Biochemist: The target is a bacterial plasmid maintenance system killer protein: MIRSIRHKALRAYWIEGRTRGLNAEWLTRSAVILDALDSAVSPEDMDIPGLRFHRLKREMADRFSVRLTGNWRVTFAWSEQDAIDIDIEDYH

The starting binder is a nanobody, numbered sequentially rather than by an antibody scheme: QLQLVESGGGLVQPGGSLRLSCAASGFGFLPRTMAWVRQPHGKGLEYIATIEPVSGTTWYSDSVKGRFTISRDNAKNTLYLQMNSLKPEDTAMYYCARLHYVRGRYTIAYKGQGTQVTVSS

The two are predicted to dock like this:
């Protein structure tokens, strides 16, 4: 289940259906990723072909990542059966 | 208060047409995969059509492909099913559903109360 979304525009998209503040190219992929997170009971449920699911390292070792597009990723933490603090991050 | 409210069902002769509507409220409609499912009396649920968010990619069961058309109006938070060339075998309770995407497949997250479609002479 999704418990919290840190990214303001992504939260408005999921809860209200608003697209302001999101790249139009992200909309389809974000909906798929959020649907999967809402149905997941563990982070490993996001190990889906093409998403490049992995745990982050160092100071972010409690967080996970799936690929959004190009240089962008969706990151999240996990608590019990819920995805928390879902965000969109640029990585280089 | 999440709601899915179906309408447009009724009695129709074989070969006839109906258009079903589903008014959605209480959630972000745009990012959700929506579906029509049906349940003939005394039988299980059948997924008949789905429509993905944004892209509008559709899927149809073989039982309705070519006769039914799913569509959505994201500005009105409304899902539609155009049913043409209706057959007695299409007689069922028709439900609007919001789906979950779980490990590469969709499951029902929420289902409305349904609208009855009866195809009979």
């Amino acid at each position: 289940m999704i418990r919290s979304i840190r990214h303001k525009a992504l939260r408005a998209y999921w809860i209200e259906g608003r697209t302001r503040g999101l790249n139009a190219e992200w909309l389809t992929r974000s909906a798929v990723i959020l649907d999967a997170l809402d149905s997941a009971v563990s982070p490993e449920d996001m190990d889906i072909p093409g998403l490049r699911f992995h745990r982050l390292k160092r100071e972010m070792a409690d967080r996970f990542s799936v690929r959004l597009t190009g240089n962008w990723r969706v990151t999240f933490a996990w608590s019990e059966q819920d995805a928390i603090d879902i965000d969109i991050e640029d990585y280089h | 208060q999440l709601q899915l409210v179906e309408s447009g069902g009724g009695l129709v002769q074989p070969g006839g047409s109906l258009r079903l509507s589903c008014a959605a409220s209480g959630f972000g409609f745009l990012p959700r995969t929506m579906a029509w499912v049906r349940q003939p009396h005394g039988k299980g649920l059948e997924y008949i059509a789905t429509i993905e968010p944004v892209s509008g990619t559709t899927w149809y069961s073989d039982s309705v492909k070519g006769r039914f058309t799913i569509s959505r109006d994201n500005a009105k938070n409304t899902l539609y099913l155009q049913m043409n060339s209706l057959k007695p075998e299409d007689t069922a309770m028709y439900y609007c559903a919001r789906l979950h995407y779980v490990r590469g497949r969709y499951t029902i997250a929420y289902k409305g109360q349904g609208t009855q479609v009866t195809v009979s002479s």

How does it sit?

Structural biologist: The structures and binding changes here are all computed predictions, not observations. Binder G28 makes a backbone-to-backbone hydrogen bond with target I15. Binder L30 and P31 rest on target Y13, P31 and R32 on target W14, and R32 also hydrogen-bonds to that tryptophan's backbone. Binder P53 and V54 cover target L27, T28 and A31. Binder H100 and V102 meet target S39, while binder R103 forms a salt bridge with target D45. Each round makes substitutions in the template, the best binder so far.

Biochemist: Take P31L+T33H. P31 lies against target Y13 and W14, while T33 has no steady partner. Is this bad news for binding?

Structural biologist: Yes, predicted binding suffers badly, and no reliable pose emerges. Proline's rigid ring may suit those aromatics, but either substitution could be responsible.

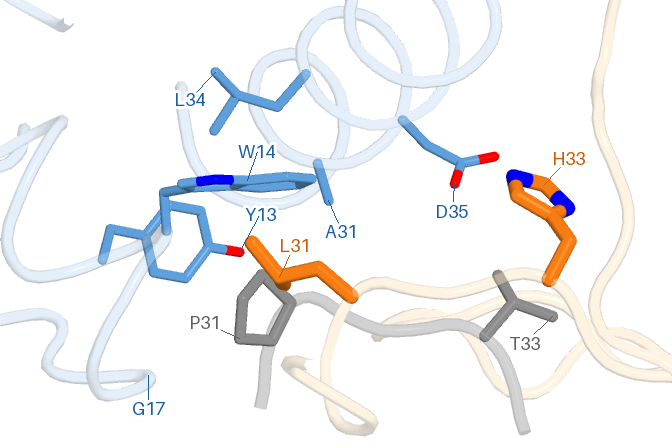
P31L+T33H near target Y13, W14 and D35, with old side chains gray, new ones orange and target residues blue. Dashes in these pictures mark polar contacts in a single prediction; a bond that most other predictions lack is treated as absent in the text.

Biochemist: R32 holds target W14, and V102 touches target S39. Is R32I+V102S deleterious?

Structural biologist: Yes, severely so in the prediction. The binder cannot be placed with confidence. Isoleucine's side chain cannot donate a hydrogen bond, which may contribute.

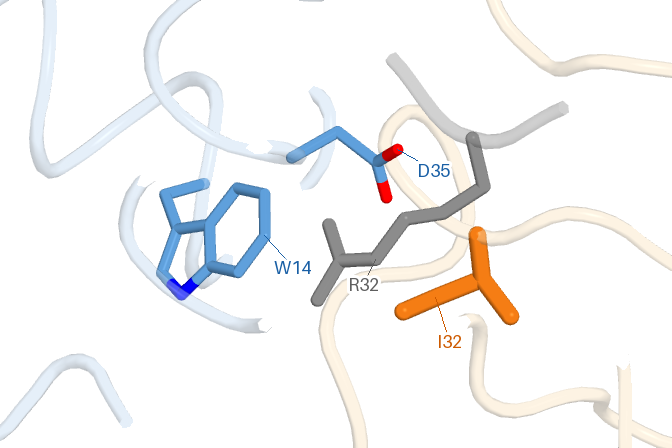
R32I beside target W14 and D35.

Biochemist: P31I+R32V replaces both residues resting on target W14. Does the binder attach better?

Structural biologist: No, it is expected to attach far less well, with no dependable pose. Two beta-branched side chains may fit poorly around the tryptophan.

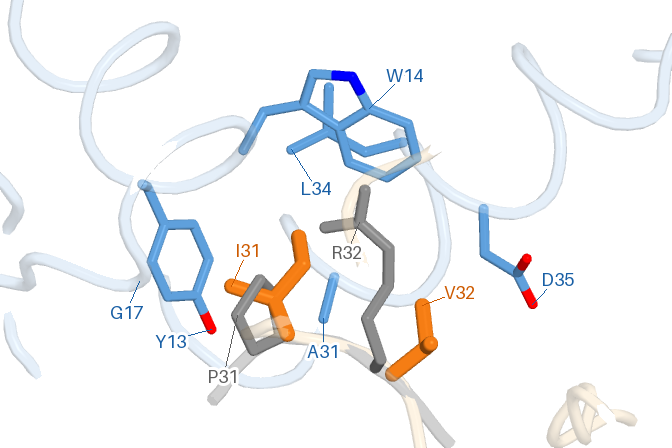
P31I+R32V with target Y13, W14 and A31.

Biochemist: G28 bonds to the backbone of target I15, and Y106 grazes target D35. Does G28Q+Y106R improve or worsen binding?

Structural biologist: It greatly worsens predicted binding. The pose is too uncertain for contacts to explain why.

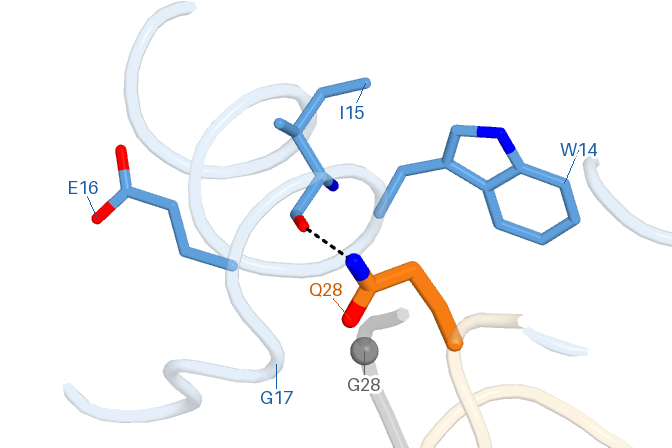
G28Q beside target W14 through G17.

Biochemist: L30 leans on target Y13 and G17, and L99 brushes target D35. Your verdict on L30Q+L99R: tighter, looser or the same?

Structural biologist: Much looser, as computed, and without a trustworthy pose. Polar glutamine may cover the tyrosine less well than leucine, though the arginine could also be at fault.

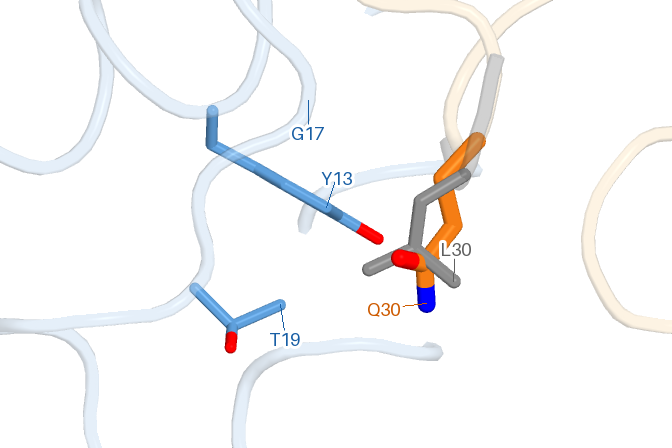
L30Q with target Y13, G17 and T19.

Biochemist: T33 lacks a stable contact, while V54 sits on target L27 and T28. Is T33S+V54K an improvement over the template?

Structural biologist: No, it is a large predicted step backward, leaving the placement unresolved. A charged lysine against the target's leucine is a plausible cause, but is not tested alone.

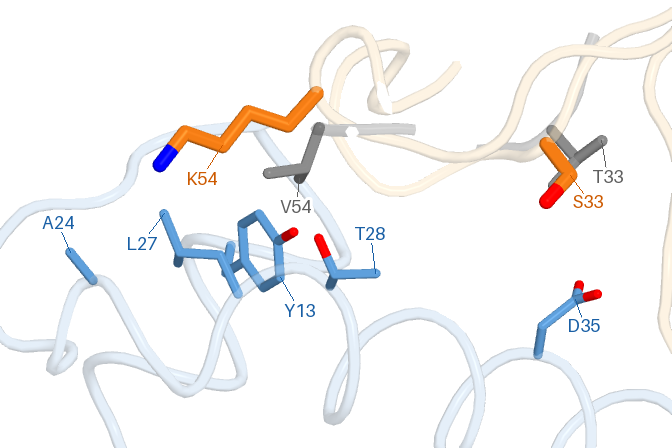
T33S+V54K with target L27, T28 and D35.

Biochemist: R32V+L99E changes the arginine on target W14 and the leucine skimming target D35. Is that bad news?

Structural biologist: Yes, modelled binding suffers heavily, and no convincing pose appears. Valine lacks arginine's reach, and glutamate may repel the aspartate.

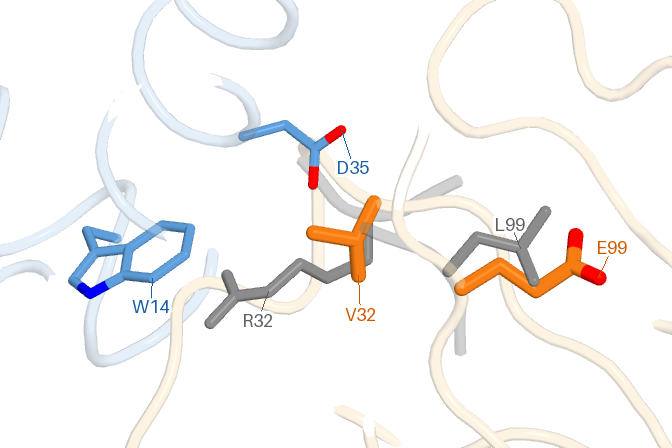
R32V+L99E near target W14 and D35.

Biochemist: R32 both lies on target W14 and bonds to its backbone. Is R32M alone deleterious?

Structural biologist: Yes, strongly, by prediction. Methionine touches target W14 and A31 but loses the hydrogen bond. Binder R98 gains a salt bridge with target D38, and binder H100 a bond to target D35, without compensating. That suggests packing alone is insufficient at position 32.

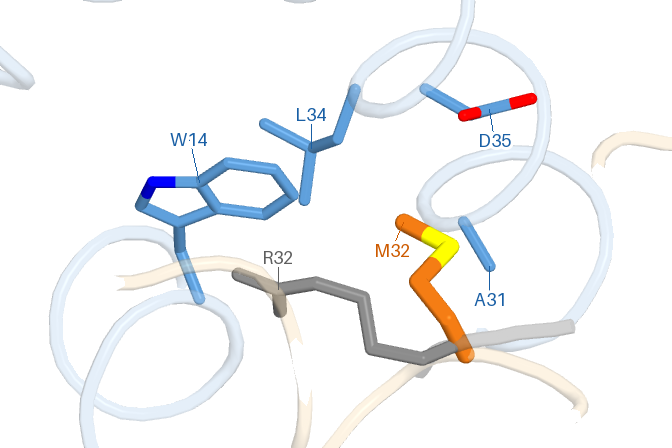
R32M among target W14, A31, L34 and D35.

Biochemist: G28 has that backbone bond with target I15. After G28V, does the binder attach better?

Structural biologist: No, it is predicted to attach about as before, so the starting design remains the template. Valine rests against target I15 instead of bonding to it. Binder R32 trades its bond to target W14 for a salt bridge with target D38, while binder L30 and V54 add contacts with target T19 and Y13, respectively. Gains and losses seem to cancel.

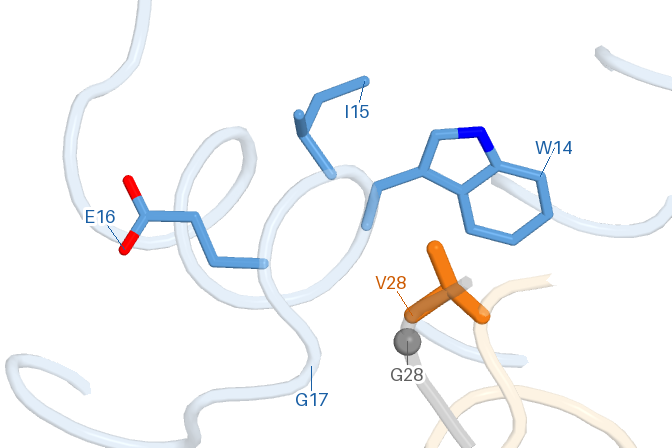
G28V beside target I15 and E16.

Biochemist: H100 hydrogen-bonds to target S39. Does H100S improve or worsen binding?

Structural biologist: It improves predicted binding and becomes the template. Serine bonds to target D35 instead, and binder P31 gains contact with target A31. A small hydroxyl suits a carboxylate and may let the binder settle closer to this helix.

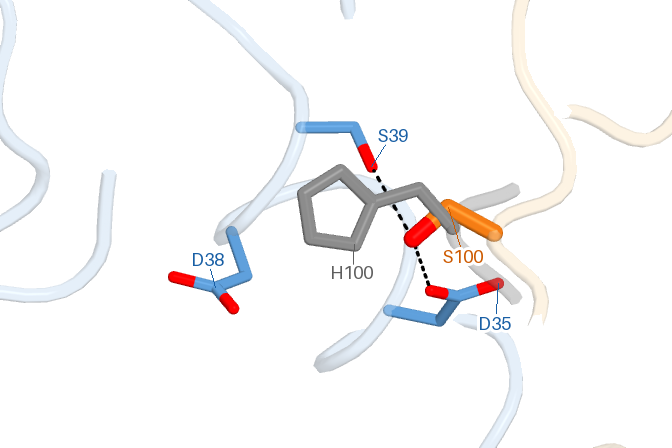
H100S with target D35, D38 and S39.

Biochemist: Y101 bonds through its backbone to target D35, and A109 has no regular partner. Is Y101L+A109R tighter, looser or the same?

Structural biologist: Tighter in the prediction, and both substitutions carry forward. L101 keeps the backbone bond, while R109 adds a salt bridge with target D38 and a hydrogen bond to target S39. A long, positive side chain plausibly suits this acidic patch, though the leucine may contribute too.

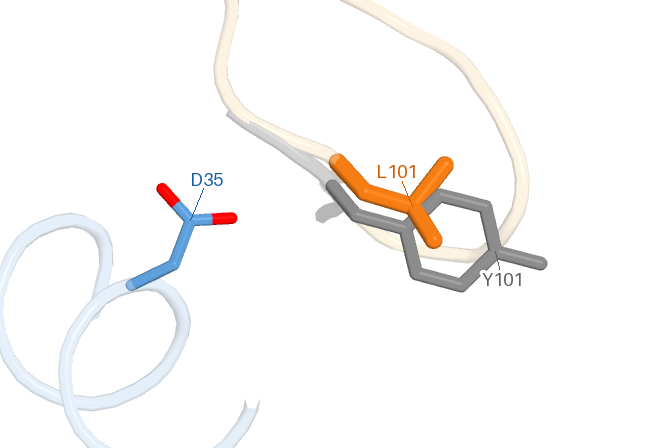
Y101L beside target D35.

Biochemist: S55 makes no consistent contact, and L101 has its backbone bond to target D35. Is S55E+L101I an improvement over the template?

Structural biologist: Yes, a predicted improvement, and both enter the template. E55 just grazes target T28, I101 retains the backbone bond, and binder S100 now bonds to both target D35 and S39. The loop may be better positioned, but neither substitution can take sole credit.

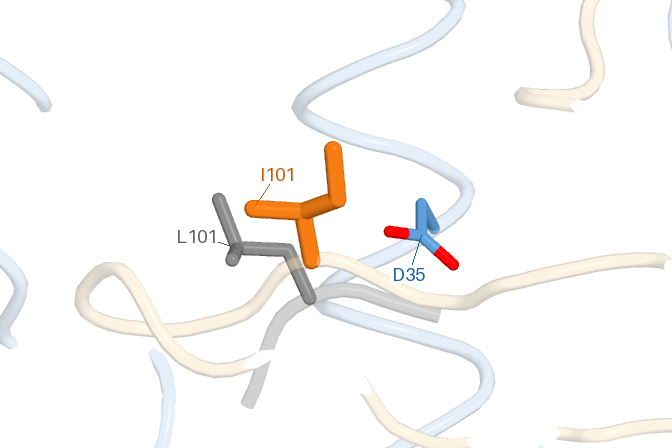
L101I beside target D35.

Biochemist: F29 lightly touches target G17, and S100 bridges target D35 and S39. Is F29I+S100H bad news?

Structural biologist: Yes, computed binding suffers greatly. I29 has no steady contact, and H100 bonds only to target S39. Binder I101 loses its bond to target D35, and R109 its bond to target S39, although binder R98 pairs with target D38. The bulkier histidine may disturb its neighbors.

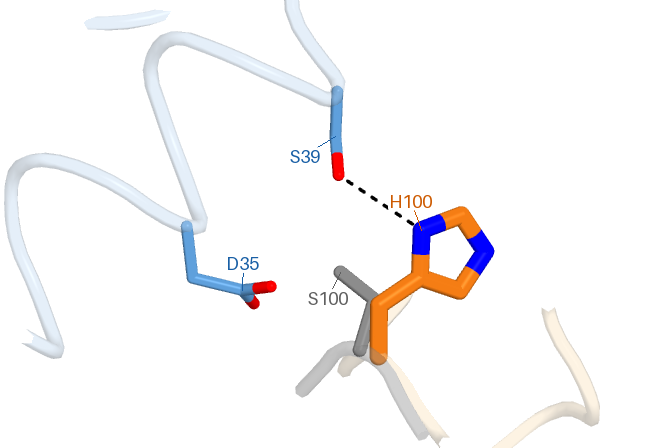
S100H with target D35 and S39.

Biochemist: G28 and I101 use their backbones to bond with target I15 and D35, respectively. Is G28A+I101N deleterious?

Structural biologist: Yes, it is predicted to be highly deleterious. Both bonds disappear. A28 rests on target E16, while N101 touches target D35 and shifts its backbone bond to target S39. Binder R103 gains packing against target D45, but binder S100 loses both hydrogen bonds and R109 its bond to target S39. The polar network appears to slip out of register, through either substitution or both.

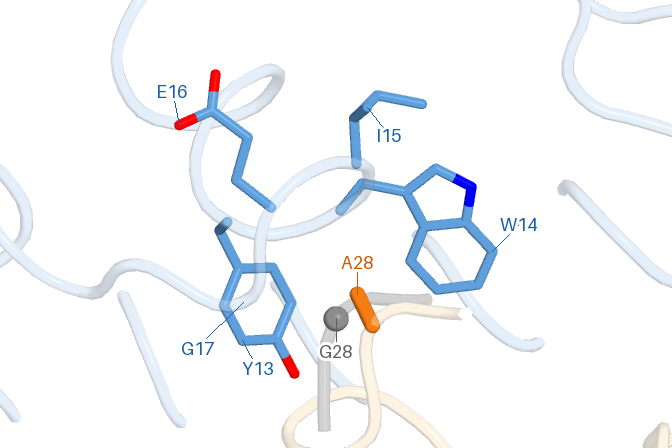
G28A near target I15, E16 and G17.

Biochemist: With G28 bonded to target I15, and S100 to target D35 and S39, does G28A+S100H make the binder attach better?

Structural biologist: No, it is modelled as attaching far less well. The pose shifts, with A28 against target E16 and H100 bonded only to target S39. Binder I101 loses its bond to target D35, and R109 its links to target D38 and S39. Disturbing two anchors together probably moves the binder.

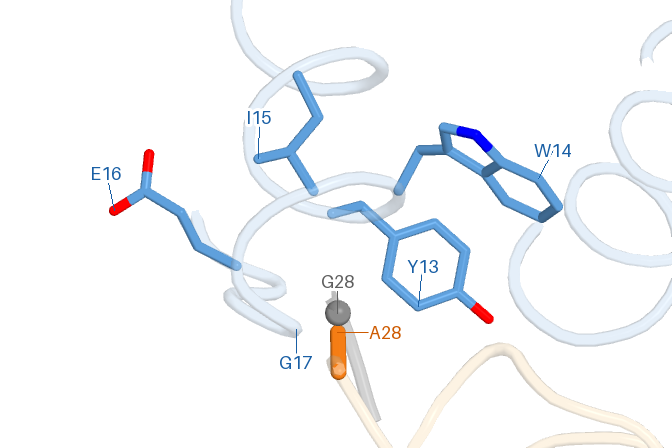
G28A with target Y13 through G17.

Biochemist: G28Y alone replaces the glycine bonded to target I15. Does it improve or worsen binding?

Structural biologist: It sharply worsens predicted binding, and no credible pose remains. Valine is tolerated in the starting design, so tyrosine may simply be too large here.

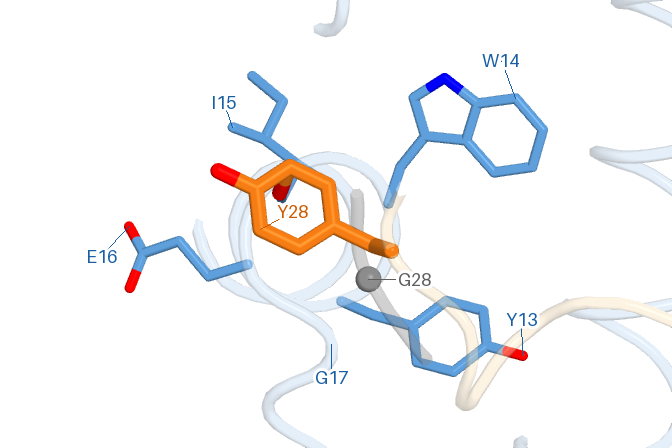
G28Y beside target W14, I15 and E16.

Biochemist: Which design comes out best?

Structural biologist: The one carrying S55E+H100S+Y101I+A109R, with a confidently modelled interface and far better predicted binding than the start: QLQLVESGGGLVQPGGSLRLSCAASGFGFLPRTMAWVRQPHGKGLEYIATIEPVEGTTWYSDSVKGRFTISRDNAKNTLYLQMNSLKPEDTAMYYCARLSIVRGRYTIRYKGQGTQVTVSS

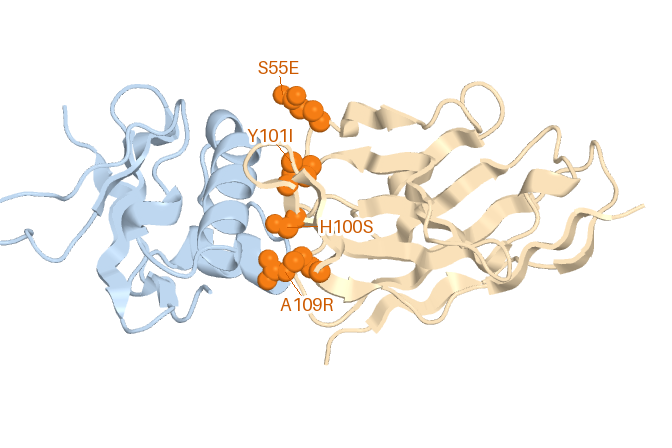
The whole final complex, with the target pale blue, the binder pale orange and side chains that differ from the start as orange spheres.

Biochemist: So what does this target want from a binder?

Structural biologist: The predictions favor two anchors. Around target Y13, W14 and I15, they favor binder G28 for its backbone bond, nonpolar L30 and P31 for packing, and R32 for both packing and hydrogen bonding. Nearby, compact, nonpolar binder P53 and V54 cover target A31 and L27.

At target D35, D38 and S39, they favor a small hydroxyl at binder 100, a backbone bond from binder 101, here isoleucine, and a long, positive side chain at binder 109.

They disfavor hydrophobic replacements for binder R32, a large aromatic at 28 and histidine at 100. Replacing binder P31, or putting strongly polar or charged residues at 30, 54, 99 or 101, also looks risky, though that evidence comes only from paired substitutions.